Side-chain requirements for a minibinder against an anti-sigma factor antagonist

The site on this anti-sigma factor antagonist poses a problem of mixed chemistry. Its largely helical surface places leucine, isoleucine, glycine and alanine beside hydroxyl groups, lysines and arginines. A partner must cover the nonpolar surface without leaving the neighbouring polar groups deprived of both water and hydrogen-bond partners.

Target sequence: MNLKIDIQKDGQAYRIKLAGEIDAYTAPKLKEKFMEITEHTEPEIIVDLTDVSYMDSTGLGVFIALLKANKKNNGSLKFVGVSERIKRLFDITGLTDILNVNSQVEGGVK

Starting minibinder, 73 residues: GLSKRELMEIAIALIREALENGDGAPSLIFANYIRYVIDSEDEDEEDDELIEEFFEESEPVIAERLRKAEENQ

Predicted starting complex, target first:
């Protein structure tokens, strides 16, 4: 199972581009990288899923863990490049609003 | 009150029942439990383990629903 994690930091802003598969084999490393970022003060995190070819609910669990840790540090989190399949996974679990997925699509940056 | 683990076990049971019967709103049950854990003022180091376990126990049900939705396209 392959997952490439590209993290670009600019001040407090972190753009995390993921490529490949997010599943039970790759999720632990992804979570480790996410938790390292949340140790910083008020991180502004953008997770880019454009090149994610597969994700299951273990990937959702990692994103929820990131959200929880980032909220504790007063940071921001959003997702971009969300495929139709990944959006359906968010909708089936009811997590679209909690993960703030639609803010990028529904016509407003802010 | 019930512990976060006890509520997790109830939520999983309700999600499985709702999907098997076609009744209820399994997405609502799922989201409400997750929101409860992440919004809890009582931060506990077990919270991360509970979230992980909740997704792991729910994965077969979520995967089946995703597959059925794709078959209807």

The binder initially meets the target through its second and third helices. All structures and binding effects here are computed rather than measured, and may be mistaken. Each variant is made from and compared with the current lead, beginning with the starting design.

1. R35M+E43K+I62K in the binder is predicted to weaken binding greatly. In the lead, binder Arg35 rests on target Ile98 and binder Ile62 on target Thr93, while the binder's loop residue Glu43 has no lasting contact. The variant cannot be placed reliably on the target. Adding lysines opposite a basic surface may be unfavourable, but no single substitution can be blamed.

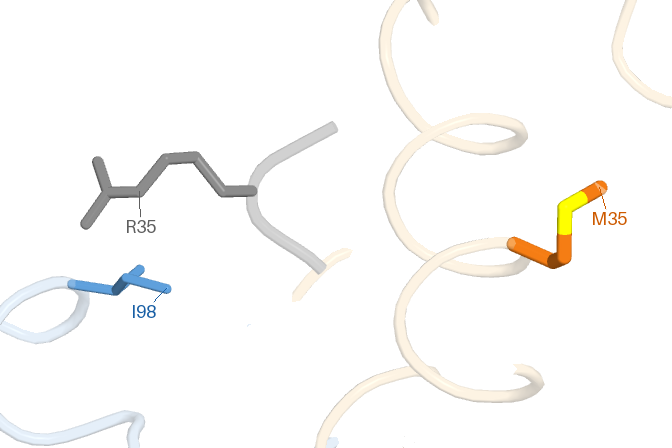
R35M near target Ile98, with the variant laid onto the lead's pose, the old side chain in gray, the new in orange and the target's residues in blue. Throughout, dashed lines are the polar contacts of just the one model drawn; a bond that most other predictions lack is treated as absent in the text.

2. The A31S+I34Y+D48Q variant's predicted affinity sinks below that of the current lead. Binder Tyr34 keeps the contacts with target Ile64 and Leu95, adding target Ile98 and a hydrogen bond to the target's Thr93 backbone. Binder residue 31 shifts from target Gly94 to Ile98, and binder residue 48 trades a salt bridge with target Lys68 for contact with target Ala65. Binder Glu52 gains a salt bridge to target Lys31, but binder Phe55 leaves target Leu95, suggesting that the added ring disturbs neighbouring packing.

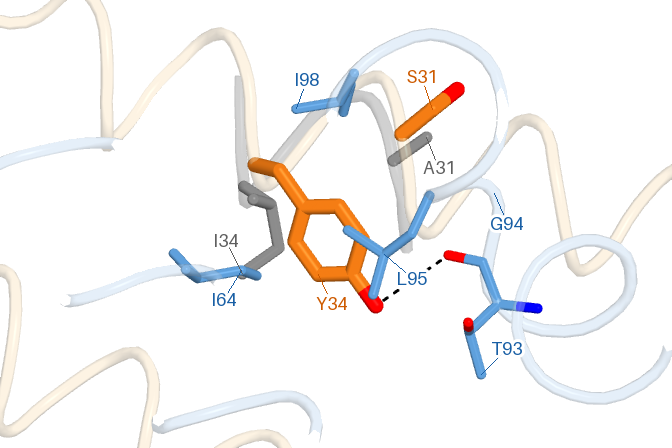
I34Y and A31S with target Ile64, Thr93, Gly94, Leu95 and Ile98.

3. What D48E+F55G does is sharply reduce predicted binding. In the lead, the Phe55 ring of the binder's third helix lies across target Ser57, Leu60, Gly61, Ile64 and Leu95; the variant has no dependable pose. Glutamate preserves the charge with which binder Asp48 pairs with target Lys68, so the likelier cause is glycine, which removes the ring and tends to destabilise helices.

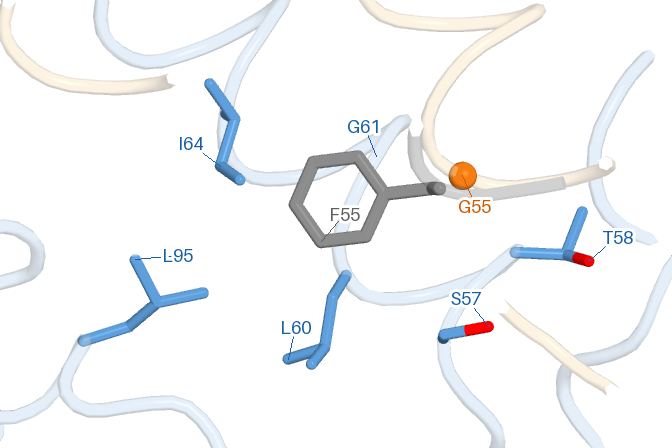
F55G with target Ser57, Thr58, Leu60, Gly61, Ile64 and Leu95.

4. In the model, L66P+E70H weakens binding to the target. Binder Leu66 lies against target Arg85, Arg88 and Ile92, and binder Glu70 pairs with target Arg85. Neither replacement holds a contact, and binder Glu59 loses its hydrogen bond to the target's Ser57 backbone. Proline plausibly distorts the end of the third helix, while histidine gives up a complementary charge.

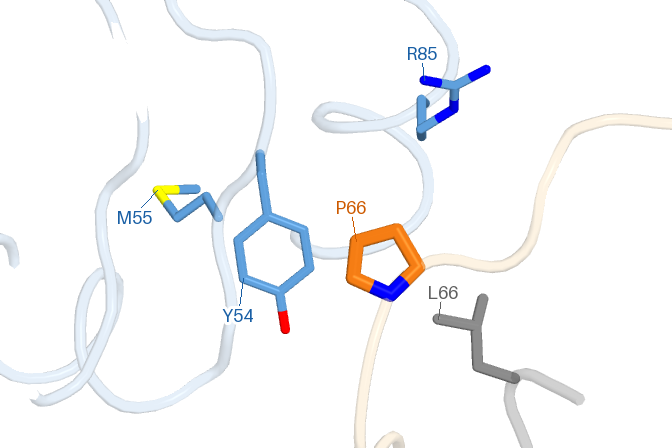
L66P, with the earlier binder laid onto the new pose, beside target Tyr54, Met55 and Arg85.

5. The E59S+R65I variant's computed affinity stays roughly level with the current lead, which is retained. Binder Ser59 still hydrogen-bonds to target Ser57, losing glutamate's bond to that residue's backbone but also its like-charge approach to target Asp56. These effects may cancel. Binder Ile65 touches target Ile92 as arginine does, suggesting that this contact needs no charge.

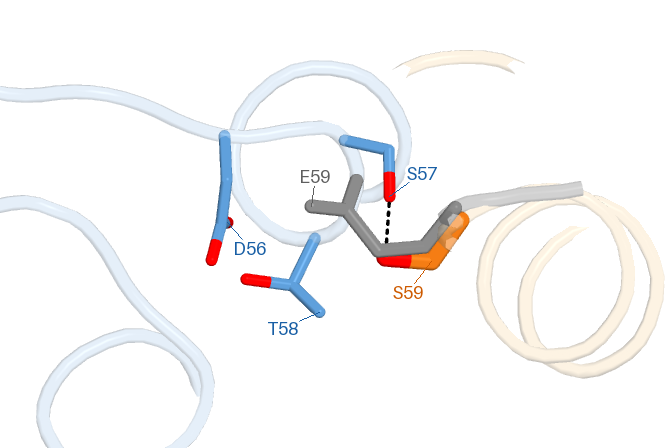
E59S with target Asp56, Ser57 and Thr58.

6. The effect of V37I+E52Y is to boost predicted binding, and this variant becomes the current lead. Binder Glu52 only grazes target Lys31, whereas tyrosine covers target Lys31, Gly61, Val62 and Ala65. A flat ring probably suits the surface left open by glycine and alanine. Binder Ile37 newly reaches target Lys68 and binder Ile51 meets target Gly61, although binder Asp48 loses its salt bridge to that lysine.

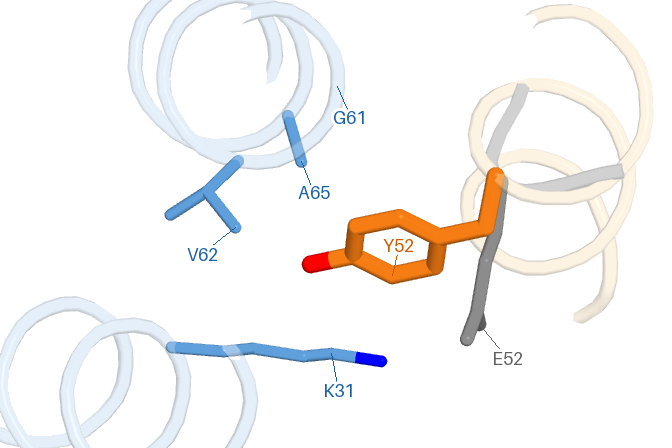
E52Y with target Lys31, Gly61, Val62 and Ala65.

7. E59K+I62L in the binder is expected to weaken binding. Binder Lys59 loses the hydrogen bond to target Ser57 and merely brushes target Ser57 and Thr58, while binder Leu62 stays against target Thr93. Binder Phe30 gains contact with target Leu95, but binder Tyr52 slips off target Gly61. Given the tolerance of serine in variant 5, the hydrogen bond may matter more than a charge opposite to target Asp56.

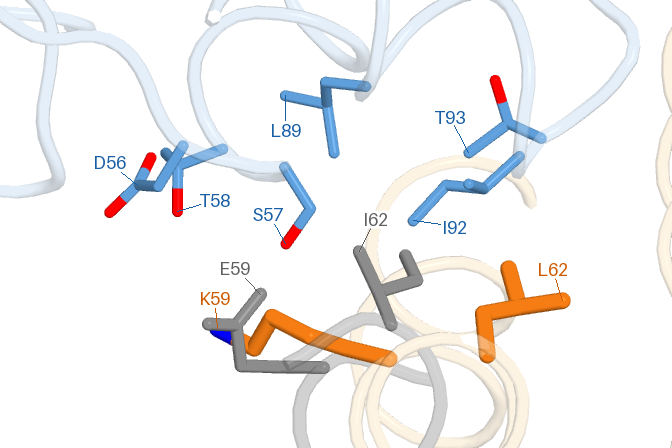
E59K and I62L with target Asp56, Ser57, Thr58, Leu89, Ile92 and Thr93.

8. The F30T+D47Y+F55S variant's modelled affinity falls far below the current lead. No reliable pose remains. In the lead, binder Phe30 touches target Thr93, binder Asp47 pairs with target Lys68, and binder Phe55 covers the patch around target Gly61 and Ile64. The resemblance to variant 3 points to the loss of that last ring, although neither variant isolates it.

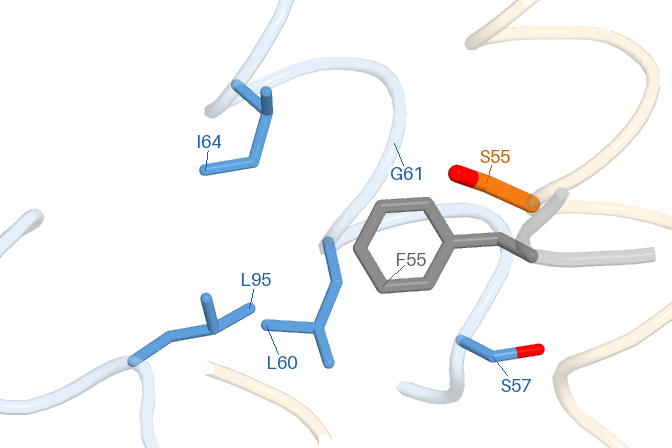
F55S, with the variant laid onto the lead's pose, beside target Ser57, Leu60, Gly61, Ile64 and Leu95.

9. What F30M+D48N does is improve predicted binding, and both substitutions are carried forward. Binder Met30 rests on target Thr93 as phenylalanine does, and binder residue 48 remains marginal, skimming target Ala65 but no longer target Lys68. Binder Ile37 exchanges packing on that lysine for a backbone hydrogen bond, and binder Glu59 settles against target Ser57. These small shifts do not clearly explain the gain.

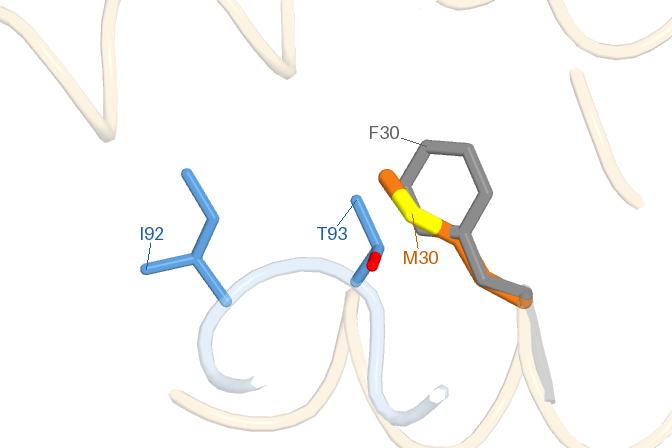
F30M with target Ile92 and Thr93.

10. D44P+S58N+R65M is predicted to strengthen binding, giving a new lead. Binder Met65 keeps arginine's contact with target Ile92, offering it an uncharged neighbour. Binder Pro44 just reaches target Lys72, whereas the earlier aspartate has no steady partner, and binder residue 58 stays out of contact. Binder Ile38 gains a backbone hydrogen bond to target Lys68. Proline may steady the start of the third helix, where it is better tolerated than in later turns, but the contributions cannot be separated.

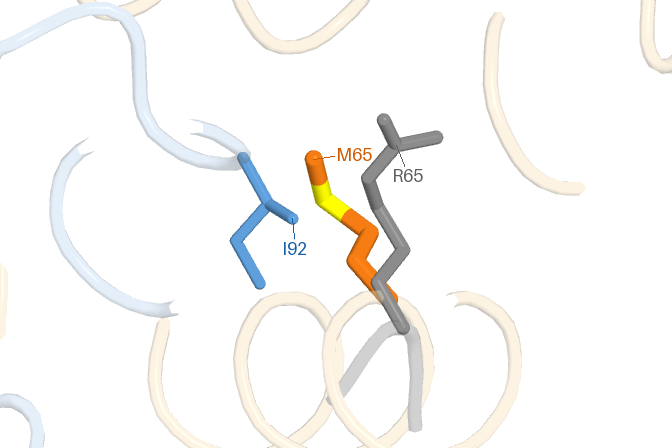
R65M with target Ile92.

11. The I34Y+L66E variant's predicted affinity drops far below the current lead. Binder Tyr34 retains isoleucine's partners and again bonds to the target's Thr93 backbone, while binder Phe55 again leaves target Leu95. Binder Phe55 and Glu59 also lose backbone hydrogen bonds with target Ser57. Binder Glu66 keeps target Ile92 but loses target Arg88. Although binder Tyr52 gains target Val62, crowding by the new ring and a charge beside nonpolar surface plausibly outweigh it.

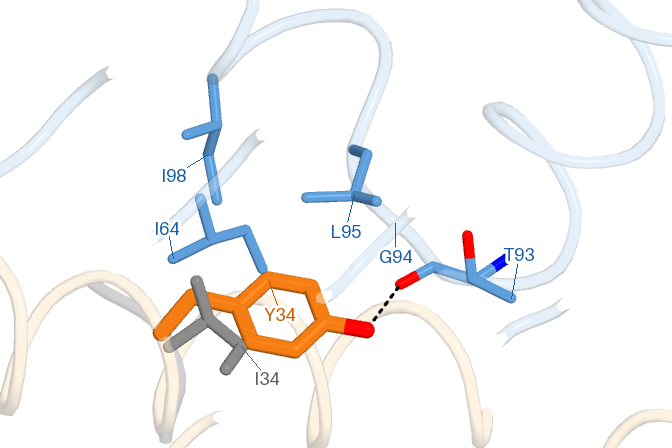
I34Y with target Ile64, Thr93, Gly94, Leu95 and Ile98.

12. The effect of I37V+Y52E is to reduce computed binding. Binder Glu52 holds none of tyrosine's contacts with target Lys31, Gly61 and Ala65. Binder residues 37 and 38 lose their backbone hydrogen bonds to target Lys68, and binder Glu59 withdraws from target Asp56 and the Ser57 backbone. This reversal of variant 6 supports the value of that pair in a changed background.

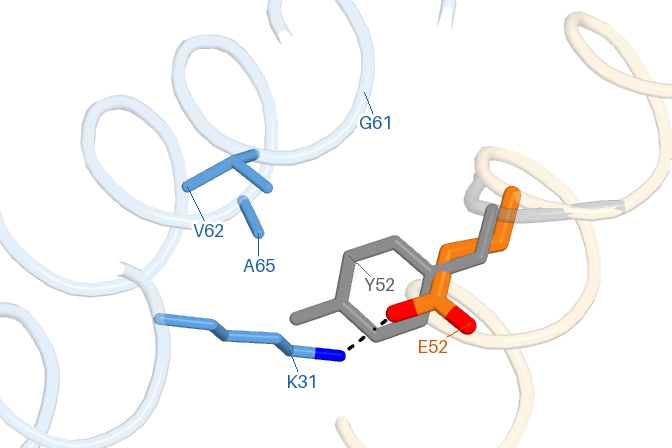
Y52E with target Lys31, Gly61, Val62 and Ala65.

13. In the model, I34L+S40D weakens binding. Binder Ile34 spans target Ile64, Leu95 and Ile98, whereas leucine reaches only Leu95. In the binder's loop, Asp40 makes a backbone hydrogen bond to target Lys68, which serine scarcely contacts, but binder Ile38 loses its own; binder Pro44 closes on target Lys72. Since leucine and isoleucine are isomers, the lost packing suggests that shape matters here.

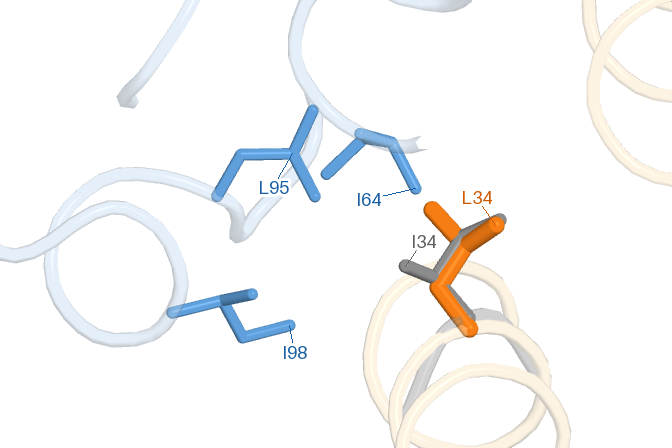
I34L with target Ile64, Leu95 and Ile98.

14. The S27P+I34T variant's expected affinity stays about level with the current lead, and neither substitution is adopted. Binder residue 27 moves from target Thr93 to Ile92, while binder Thr34 preserves the contacts with target Ile64, Leu95 and Ile98. Threonine, like isoleucine, branches at the beta carbon, which may preserve the fit despite its hydroxyl group.

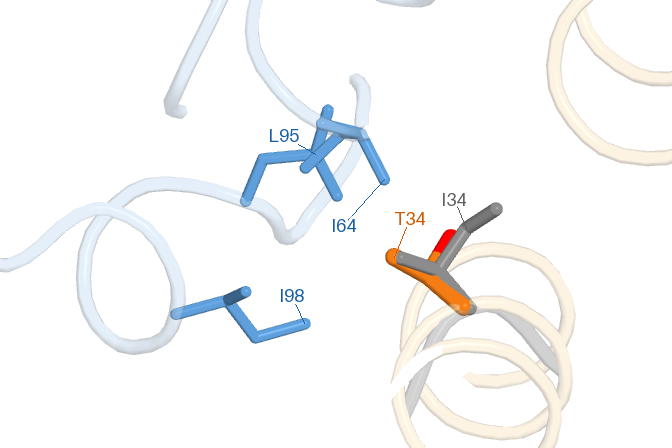
I34T with target Ile64, Leu95 and Ile98.

15. What I34T+Y52E does is lower predicted binding. Binder Thr34 again keeps isoleucine's partners. Binder Glu52 touches target Lys31 and Gly61 and forms a salt bridge with the lysine, but loses target Ala65. Binder Ile51 and Phe55 both leave target Gly61, and the latter also leaves target Ile64. With threonine tolerated in variant 14, the missing tyrosine is the likelier cause, and the ion pair apparently does not replace it.

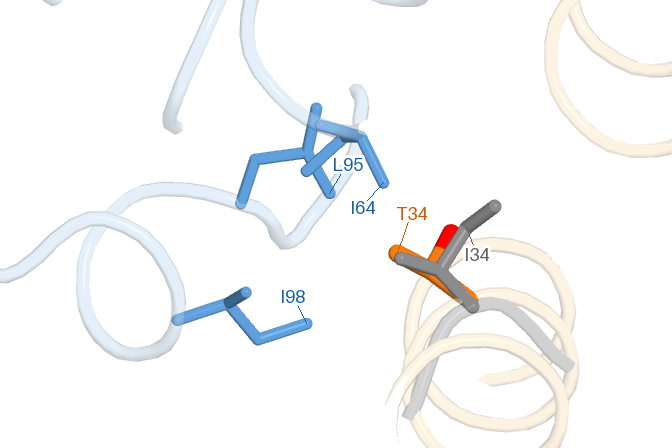
I34T beside target Ile64, Leu95 and Ile98.

16. D47N+Q73G in the binder is predicted to weaken binding greatly. Binder Asn47 still lies against target Lys68 but cannot form aspartate's salt bridge. At the binder's terminus, Gly73 retains little of glutamine's contact with target Arg88, while binder Tyr52 gains target Val62. The lost charge pairing is a plausible cause, though the terminal change may contribute.

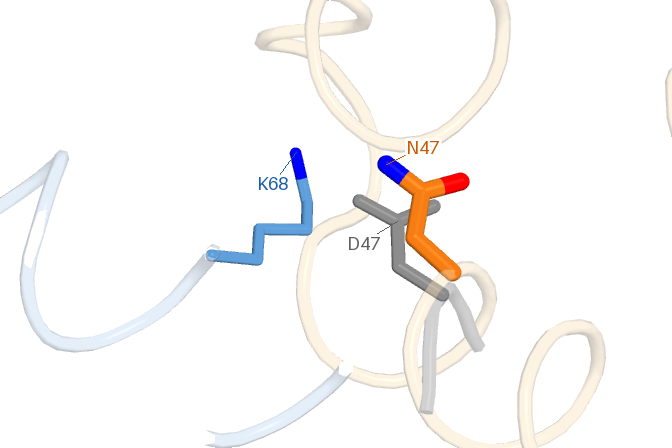
D47N with target Lys68.

The best design is variant 10, which carries F30M+V37I+D44P+D48N+E52Y+S58N+R65M. It is predicted to bind far better than the starting design, and its interface is modelled with confidence.

Final sequence: GLSKRELMEIAIALIREALENGDGAPSLIMANYIRYIIDSEDEPEEDNELIYEFFEENEPVIAEMLRKAEENQ

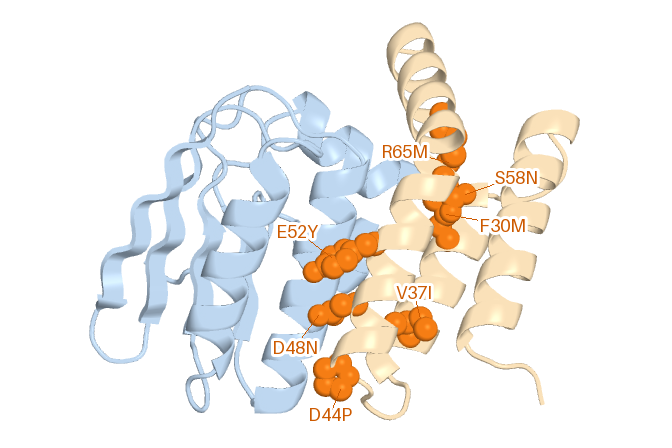
The final complex, with the target in pale blue, the binder in pale orange and side chains that differ from the start as orange spheres.

The predictions favour a binder with aromatic rings at positions 52 and 55, covering the target helix around Gly61, and a compact, beta-branched residue at position 34 against target Ile64, Leu95 and Ile98. Nonpolar side chains at binder positions 30, 62, 65 and 66 extend the interface over target Ile92 and Thr93. Around this core, the favoured design has a hydrogen-bonding residue at position 59 for target Ser57, and acids facing the basic rim: binder Asp47 for target Lys68, binder Asp39 and Asp42 for target Lys71 and Lys72, and binder Glu70 for target Arg85 and Arg88.

Because every variant combines substitutions, these preferences remain inferences. The predictions disfavour binders with a small residue at 55, glutamate at 52, tyrosine or leucine at 34, lysine at 59, proline or glutamate at 66, or no negative charge at 47. They also suggest that an extra hydrogen bond or salt bridge is a poor exchange for disturbed packing at the centre of the site.